# Tuning a minibinder against a bacterial polymer-forming cytoskeletal protein

The surface covered by the binder lay near the amino terminus of its target, a bacterial polymer-forming cytoskeletal protein. It ran from a short helix into a series of strands, offering both hydrophobic side chains and backbone groups available for hydrogen bonding. All structures and outcomes below came from computer prediction, and none was measured in a laboratory.

Target sequence: MARERDAQQIGEIKAFLGEGTEFKGVLSFQGTVRIDGRLEGEVVGDELLIVGEGGILRANVDVGSLISNGKIEGTIRAKKRIELLASSRVIGKISTPCLVVMEGAALNGTCDMGAMDEVSAPPPGGDSAAER

Starting binder, 83 residues: GIKRGIIEEEGEKLIYYYWVEEDPDDPDEFEVNFELYDEDGEFIAYMEIEADSKKERDRIIRMTINNFSEFFKERVKELKAAQ

Computed backbone of the complex, before any changes:
Amino acid sequence: MARERDAQQIGEIKAFLGEGTEFKGVLSFQGTVRIDGRLEGEVVGDELLIVGEGGILRANVDVGSLISNGKIEGTIRAKKRIELLASSRVIGKISTPCLVVMEGAALNGTCDMGAMDEVSAPPPGGDSAAER
Amino acid sequence: GIKRGIIEEEGEKLIYYYWVEEDPDDPDEFEVNFELYDEDGEFIAYMEIEADSKKERDRIIRMTINNFSEFFKERVKELKAAQ
């Protein structure tokens, strides 16, 4: 089962930042991208980001889903799902409706698992006069 | 201007474009931009990479193009193996 999933994901990879690549800036993509290099800045994608064991991100990440075995420091927003595999290390803030943490993974920070059922309007103590 | 390259591997093609922009607020800083497409013209990725010298700008261009080439060789190898 894991082998079939891995093979399917590999076949869908559209771009790859290999070991030895290093840049500071923005990566924006469609589909599935894998990062095994170093990136500082921002990563934005509509579907899947895969971070391999060699991947080191110091970045804000905004993707559909994330699967990671690498190191990520920053803010991660995944609209559907985050999977932190055994070698994964994350420092910072995660926001996603679904988080899977495999044995061996480390998360140091906070995790907001998306909107719970609609939170009631702010407590009545909020004054509308704040608009000055 | 905009530069274009094509990476060919065993009959498959990957198309990339790149161009350099100066930071309007700091002329010693450069922005190296890449766009990546498959041979059907479908957009794959856009990269915006900071460089703080002409030397770094040129290094980034070489590094990124080499990365595209190395990745594409592996992808084509995997596609051909899957038959």

The binder's fourth strand, including residues 44 to 50, paired with the target backbone at Gln30, Ser28, Val26 and Lys24. The binder's helix lay against the target between Ile13 and Thr21. Each mutant was made from, and compared with, the best design up to that point, called the working design.

## Mutant 1

Three binder strand residues changed: tyrosine 46 to asparagine, glutamate 48 to phenylalanine and isoleucine 49 to glutamate. Tyr46 and Glu48 had paired with target Ser28 and Val26, while Ile49 rested on target Phe23.

Predicted affinity decreased sharply. Phe48 gained packing against target Val26, but binder Glu50 lost its backbone bond to target Lys24. Placing a charge against Phe23 was a plausible cause, although that mutation was not tested alone.

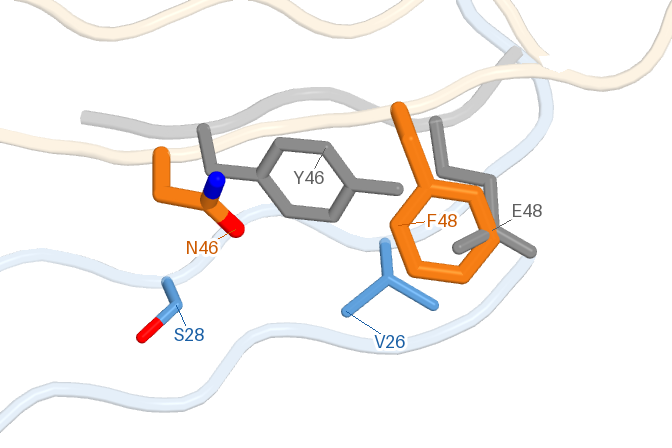
Glutamate 48 to phenylalanine and tyrosine 46 to asparagine, with old side chains gray, new ones orange, and target Val26 and Ser28 blue. Here and below, any dashes link polar atoms that lie close in one sampled model; some don't hold up in repeat predictions, and the text doesn't count them.

## Mutant 2

The mutation was asparagine 67 to tryptophan, in the binder helix. Asn67 had hydrogen-bonded to the target backbone at Phe16 and Gly18 and touched Leu17 and Thr21.

Predicted affinity was much lower. The tryptophan lay against target Phe16 without either hydrogen bond, and the binder shifted. A bulky indole probably could not replace a small amide that both donates and accepts hydrogen bonds.

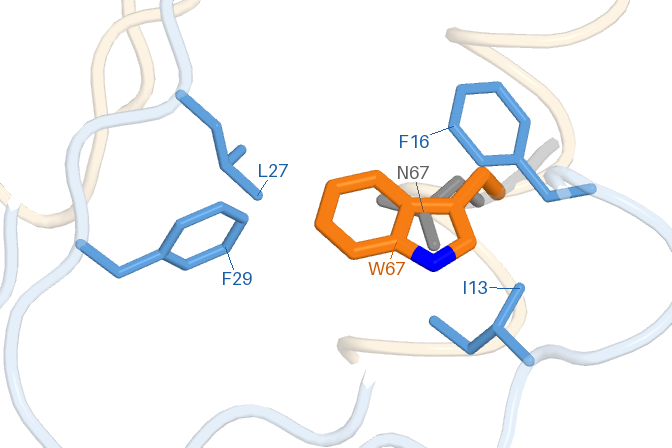
Asparagine 67 to tryptophan near target Ile13, Phe16, Leu27 and Phe29, with the old binder laid onto the new pose.

## Mutant 3

This mutant combined glutamate 50 to glutamine with glutamate 78 to serine. In the binder strand, Glu50 had paired with and leaned on target Lys24; in the helix, Glu78 only grazed target Ile10.

Predicted affinity decreased, although the contacts stayed the same. Removing negative charge near Lys24 may have weakened an electrostatic attraction.

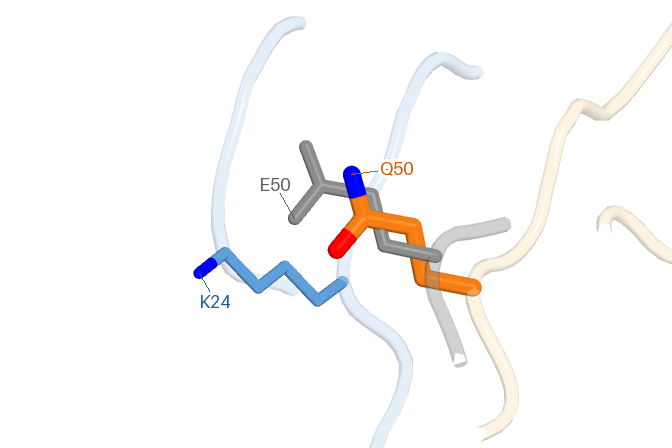
Glutamate 50 to glutamine beside target Lys24.

## Mutant 4

Two hydrophobic residues of the binder strand changed: methionine 47 to leucine and isoleucine 49 to leucine. Met47 had touched target Leu17 and Leu27, and Ile49 target Phe23.

Predicted affinity increased, and this became the working design. Leu47 kept only the Leu27 contact, and Leu49 stayed on Phe23. Binder Met63 and Thr64 now also reached that ring, and binder Arg75 hydrogen-bonded to the backbone of target Ile13. Together, the leucines may have let the helix settle closer.

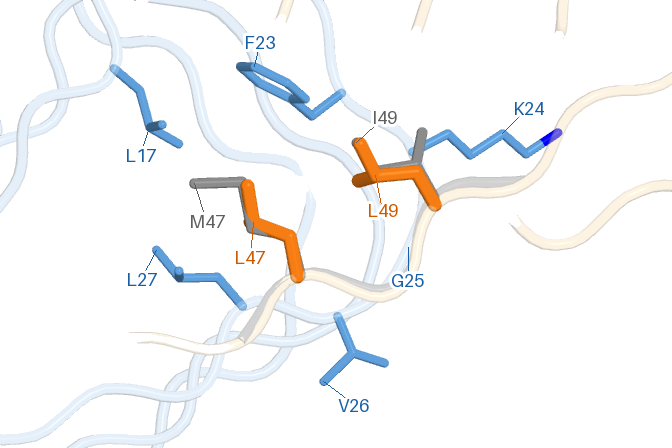
Methionine 47 to leucine and isoleucine 49 to leucine, with target Leu17 and Phe23 through Leu27.

## Mutant 5

The binder received isoleucine 44 to valine, asparagine 67 to aspartate and arginine 75 to asparagine. Ile44 had rested on target Lys14. Asn67 had bonded to the target backbone at Phe16 and Gly18, and Arg75 at Ile13.

A large decrease in predicted affinity followed. Val44 lost its Lys14 contact, Asn75 traded the hydrogen bond for contact with target Ile10, and Asp67 kept the Gly18 bond but not the one to Phe16. Aspartate lacks the amide's hydrogen-bond donor, which likely contributed.

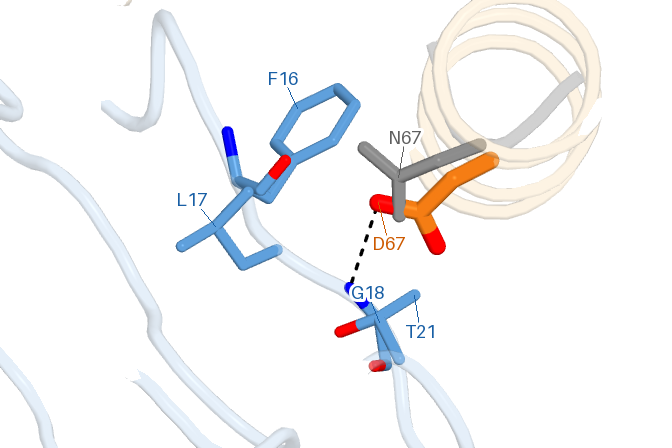
Asparagine 67 to aspartate among target Phe16, Leu17, Gly18 and Thr21.

## Mutant 6

A single mutation, asparagine 67 to lysine, replaced the binder amide that bridged target Phe16 and Gly18.

Predicted affinity was far lower. The lysine merely brushed target Glu19 and Thr21, and binder Leu79 left target Gly11. Like tryptophan and aspartate, lysine apparently could not reproduce the amide's hydrogen bonding.

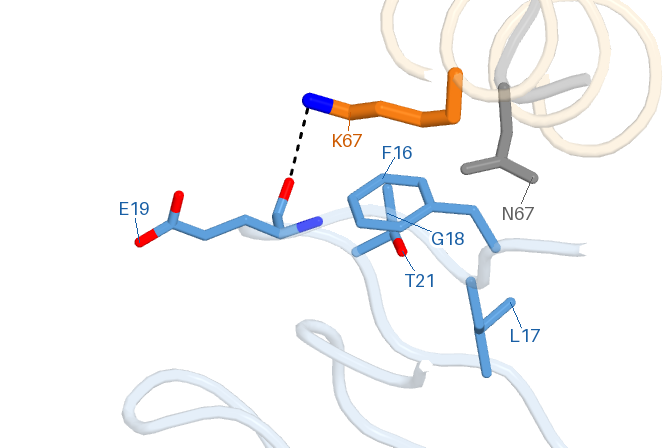
Asparagine 67 to lysine near target Phe16, Gly18, Glu19 and Thr21.

## Mutant 7

Alanine 45 to phenylalanine was paired with glutamate 48 to alanine in the binder strand. Ala45 had touched target Phe29, and Glu48 had made a backbone bond with target Val26.

Predicted affinity decreased greatly. Phe45 reached target Phe16 and Leu27 as well as Phe29, and Ala48 kept the backbone bond, but binder Asn67 lost contact with target Thr21. The ring may have crowded the interface, though losing the glutamate could also have mattered.

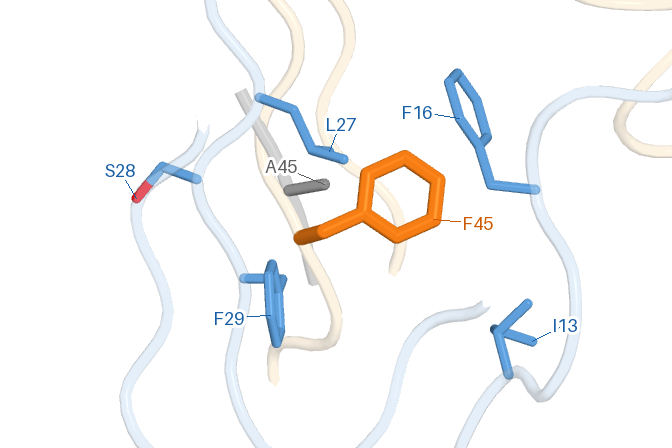
Alanine 45 to phenylalanine with target Phe16, Leu27 and Phe29.

## Mutant 8

The binder strand took isoleucine 44 to alanine, glutamate 48 to aspartate and leucine 49 to isoleucine. Ile44 had contacted target Lys14 and Gln30, Glu48 target Val26, and Leu49 target Phe23.

Predicted affinity was lower. All three positions kept their partners, and binder Leu47 reached Phe23, but the helix contacts gained in mutant 4 disappeared. Because isoleucine had returned to position 49, this suggested, without proving, that leucine there helped seat the helix.

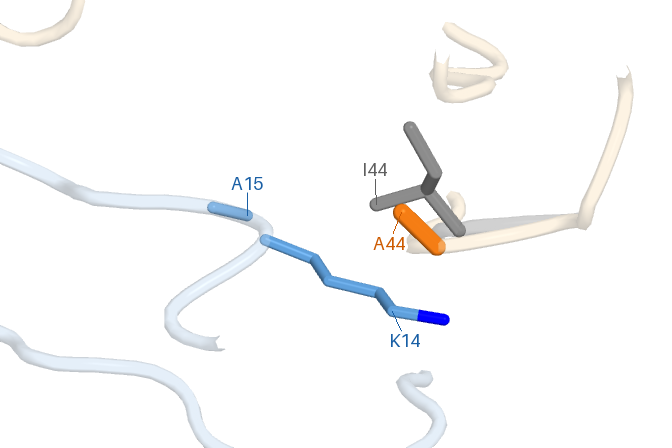
Isoleucine 44 to alanine beside target Lys14 and Ala15.

## Mutant 9

The mutations were arginine 59 to tryptophan and methionine 63 to histidine, both in the binder helix. Arg59 had skimmed target Glu22, while Met63 lay across target Thr21 and Phe23.

The pair decreased predicted affinity. Trp59 found no lasting partner, His63 kept the methionine's contacts, and binder Leu79 lost target Gly11. A rigid, polar imidazole may have suited this patch less than a flexible methionine did.

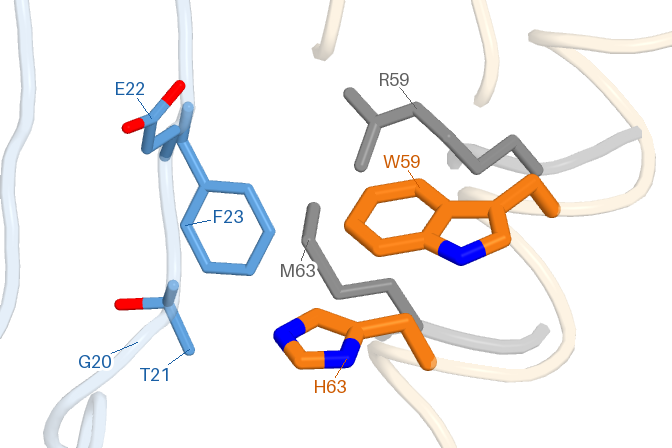
Methionine 63 to histidine and arginine 59 to tryptophan, with target Gly20 through Phe23.

## Mutant 10

Leucine 49 to phenylalanine in the binder strand accompanied phenylalanine 68 to lysine in its helix. The old residues had rested on target Phe23 and Leu17, respectively.

Predicted affinity was much lower, and the binder could not be placed reliably, so no new contacts could be assigned. Enlarging one hydrophobic residue while giving another a charge may have disrupted the packing.

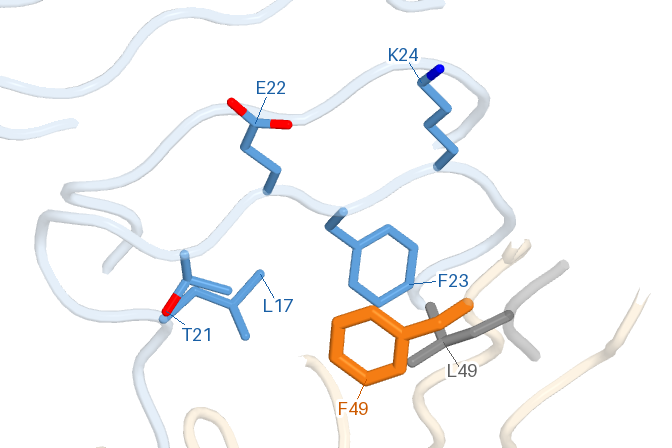
Leucine 49 to phenylalanine with target Leu17, Thr21 and Phe23.

## Mutant 11

This mutant carried leucine 47 to phenylalanine and glutamate 50 to leucine. Binder Leu47 had touched target Leu27, and Glu50 had lain along target Lys24.

Predicted affinity decreased steeply. The binder moved, with Phe47 still on Leu27, and Leu50 kept the backbone bond to Lys24 but lost the packing. Extra bulk at 47, lost charge at 50, or both could have been responsible.

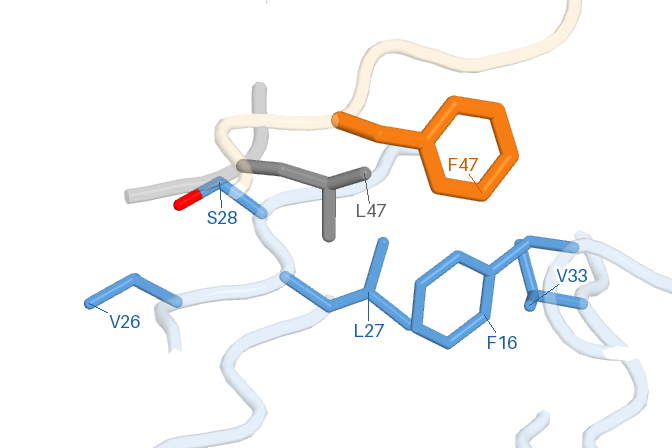
Leucine 47 to phenylalanine near target Phe16, Leu27 and Val33.

## Mutant 12

The binder mutations were isoleucine 44 to serine, glutamate 50 to proline and phenylalanine 71 to methionine. Ile44 had touched target Lys14, Glu50 had paired with target Lys24, and Phe71 in the helix had covered target Ile13 through Phe16.

Predicted affinity was lower. The binder shifted, Ser44 lost Lys14, and Met71 touched target Phe16 and Gly18. Proline, which has no backbone amide hydrogen, did not pair with Lys24. These losses apparently outweighed gains that included a salt bridge from binder Asp38 to target Lys14.

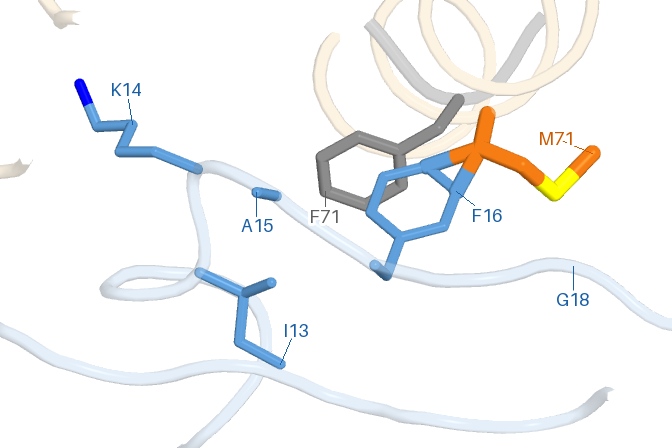
Phenylalanine 71 to methionine with target Ile13 through Phe16 and Gly18.

## Mutant 13

Isoleucine 44 to glutamate, phenylalanine 71 to tryptophan and leucine 79 to lysine were introduced together. Binder Ile44 had leaned on target Lys14, Phe71 on target Ile13 through Phe16, and Leu79 on target Gly11.

The result was a far lower predicted affinity. Glu44 and Lys79 lost those contacts, and in a shifted pose Trp71 touched target Phe16 and bonded to the backbone of target Thr32. Binder Asn67 lost its bond to target Gly18, which may have been an important cost of the rearrangement.

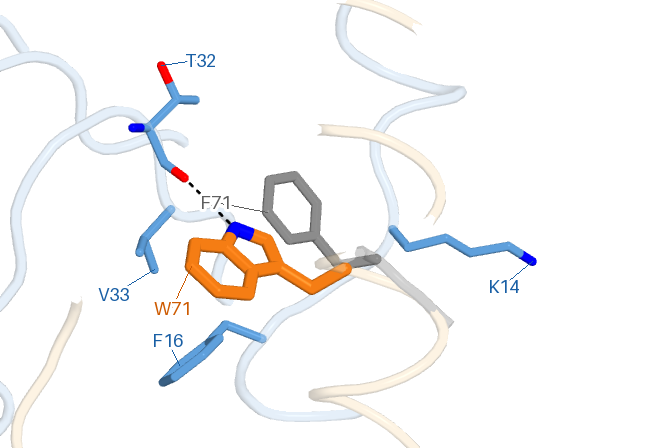
Phenylalanine 71 to tryptophan near target Lys14, Phe16 and Thr32, with the old binder superimposed on the new pose.

## Mutant 14

The only mutation was glutamate 48 to proline, where the binder strand had hydrogen-bonded to the backbone of target Val26.

Predicted affinity decreased sharply. Proline touched Val26 but made no hydrogen bond, and binder Tyr46 lost its packing against target Ser28. The likely cause was interrupted strand pairing, since proline both removes a donor and constrains the backbone.

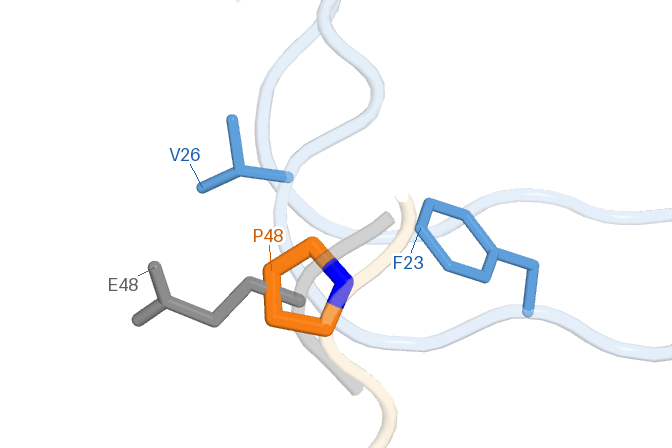
Glutamate 48 to proline with target Phe23 and Val26.

## Mutant 15

The binder strand received tyrosine 46 to lysine. The tyrosine had both paired with and packed against target Ser28.

Predicted affinity was higher, and the mutation joined the working design. Lys46 kept only the backbone bond, while binder Glu48 gained packing against target Val26. The ring was evidently dispensable. Lysine may have helped position Glu48, its oppositely charged neighbour on the same face of the strand.

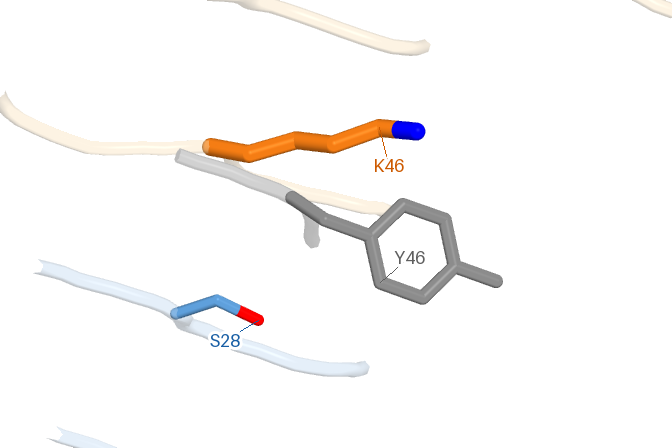
Tyrosine 46 to lysine beside target Ser28.

## Mutant 16

Threonine 64 to valine exchanged a hydroxyl for a methyl group in the binder helix, where Thr64 had touched target Phe23.

Predicted affinity decreased. Val64 made no stable target contact, and the binder shifted so that Lys46 replaced Ile44 as the backbone partner of target Gln30. The contacts did not explain why so small a change moved the strand.

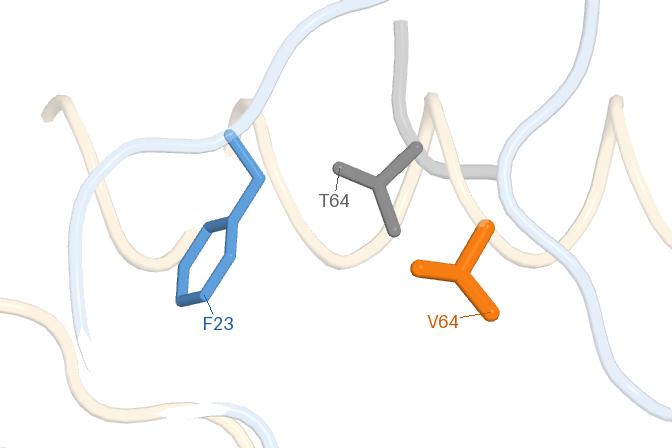
Threonine 64 to valine near target Phe23.

## Mutant 17

The binder took glycine 1 to serine, glutamate 12 to aspartate and arginine 75 to lysine. The first two residues, at its amino terminus and in its second strand, had no regular contact with the target. Arg75 by now only grazed target Ile13.

Predicted affinity increased, and all three mutations entered the working design. Lys75 packed against target Gly11 and bonded to the Ile13 backbone, and binder Phe68 gained contact with target Leu17. Binder Ser1 and Asp12 still had no target partners, making lysine the likeliest contributor, though it was not tested alone.

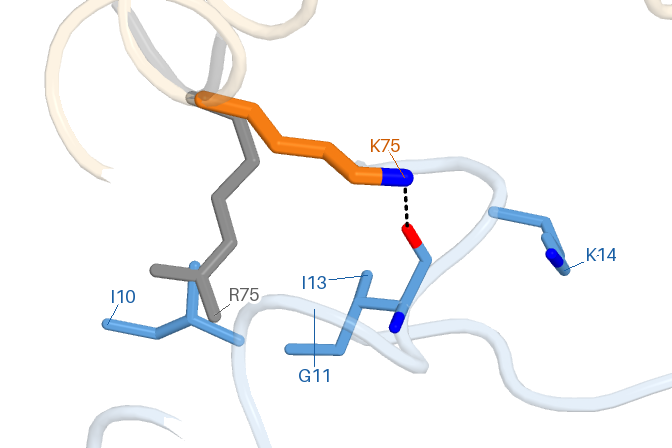
Arginine 75 to lysine near target Ile10, Gly11, Ile13 and Lys14, with the old binder overlaid on the new pose.

## Mutant 18

Alanine 45 to leucine enlarged the binder strand residue that had touched target Phe29.

Predicted affinity was essentially unchanged, so the working design kept alanine. Leu45 added contact with target Leu27, but the binder helix lost contacts with target Gly11, Ile13 and Leu17 while gaining one with Lys14. The gains and losses may have cancelled.

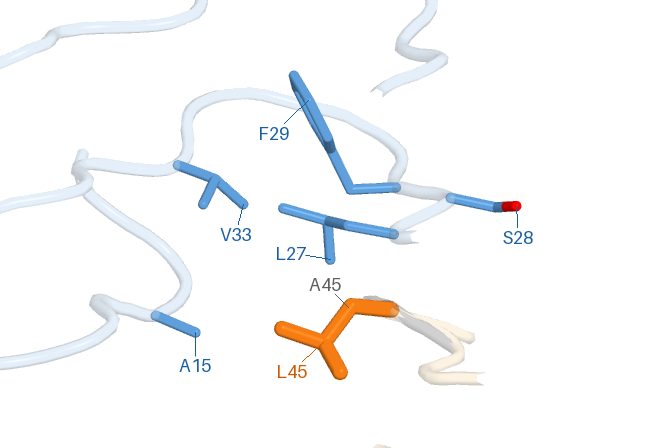
Alanine 45 to leucine among target Ala15, Leu27, Phe29 and Val33.

## Mutant 19

The mutations were glutamate 70 to tyrosine and glutamate 74 to alanine, at binder helix positions without a consistent target contact.

Predicted affinity stayed about the same, and neither mutation was kept. The new side chains did not engage the target either, which probably explained the lack of effect.

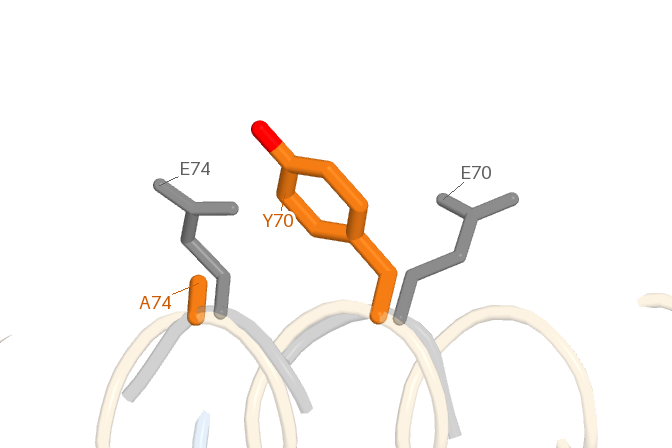
Glutamate 70 to tyrosine and glutamate 74 to alanine, with no target residue close enough to draw.

## The final design and what the target favored

The best design was mutant 17, whose predicted affinity was much higher than that of the starting binder. It carried Leu47 and Leu49 from mutant 4, Lys46 from mutant 15, and its own Ser1, Asp12 and Lys75.

Final sequence: SIKRGIIEEEGDKLIYYYWVEEDPDDPDEFEVNFELYDEDGEFIAKLELEADSKKERDRIIRMTINNFSEFFKEKVKELKAAQ

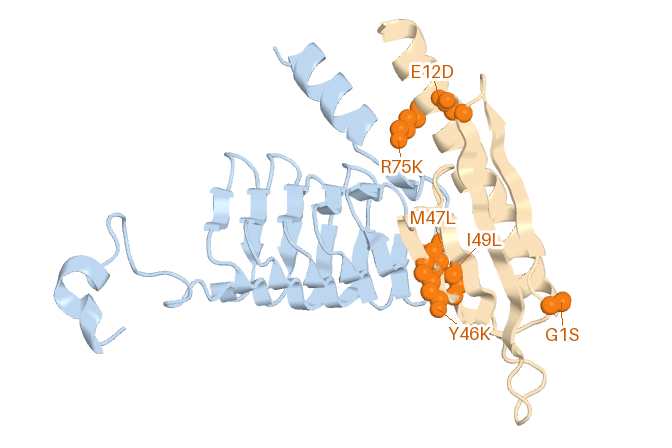
The final complex, with the target pale blue, the binder pale orange and side chains that differ from the start as orange spheres.

The predictions favored an unbroken binder strand whose positions 44, 46, 48 and 50 paired with target Gln30, Ser28, Val26 and Lys24. Isoleucine suited 44, lysine 46, and glutamate 48 and 50, with Glu50 forming a salt bridge to Lys24 in the confidently modelled final interface. Between them, modest hydrophobic side chains did best: alanine or leucine at 45 against target Phe29, and leucines at 47 and 49 against target Leu27 and Phe23.

In the binder helix, the clearest preference was for Asn67, which bonded to the target backbone at Phe16 and Gly18. Around it, the favored design placed Met63 and Thr64 on target Phe23, Phe68 on target Leu17, Phe71 over target Ile13, Ala15 and Phe16, and Lys75 and Leu79 by target Gly11.

The predictions argued against replacing binder Asn67, putting proline in the pairing strand or using valine at 64. With less certainty, because the mutations came in groups, they also disfavored aromatic rings at 45, 47 and 49, charges at hydrophobic contacts, and loss of the negative charge at 50.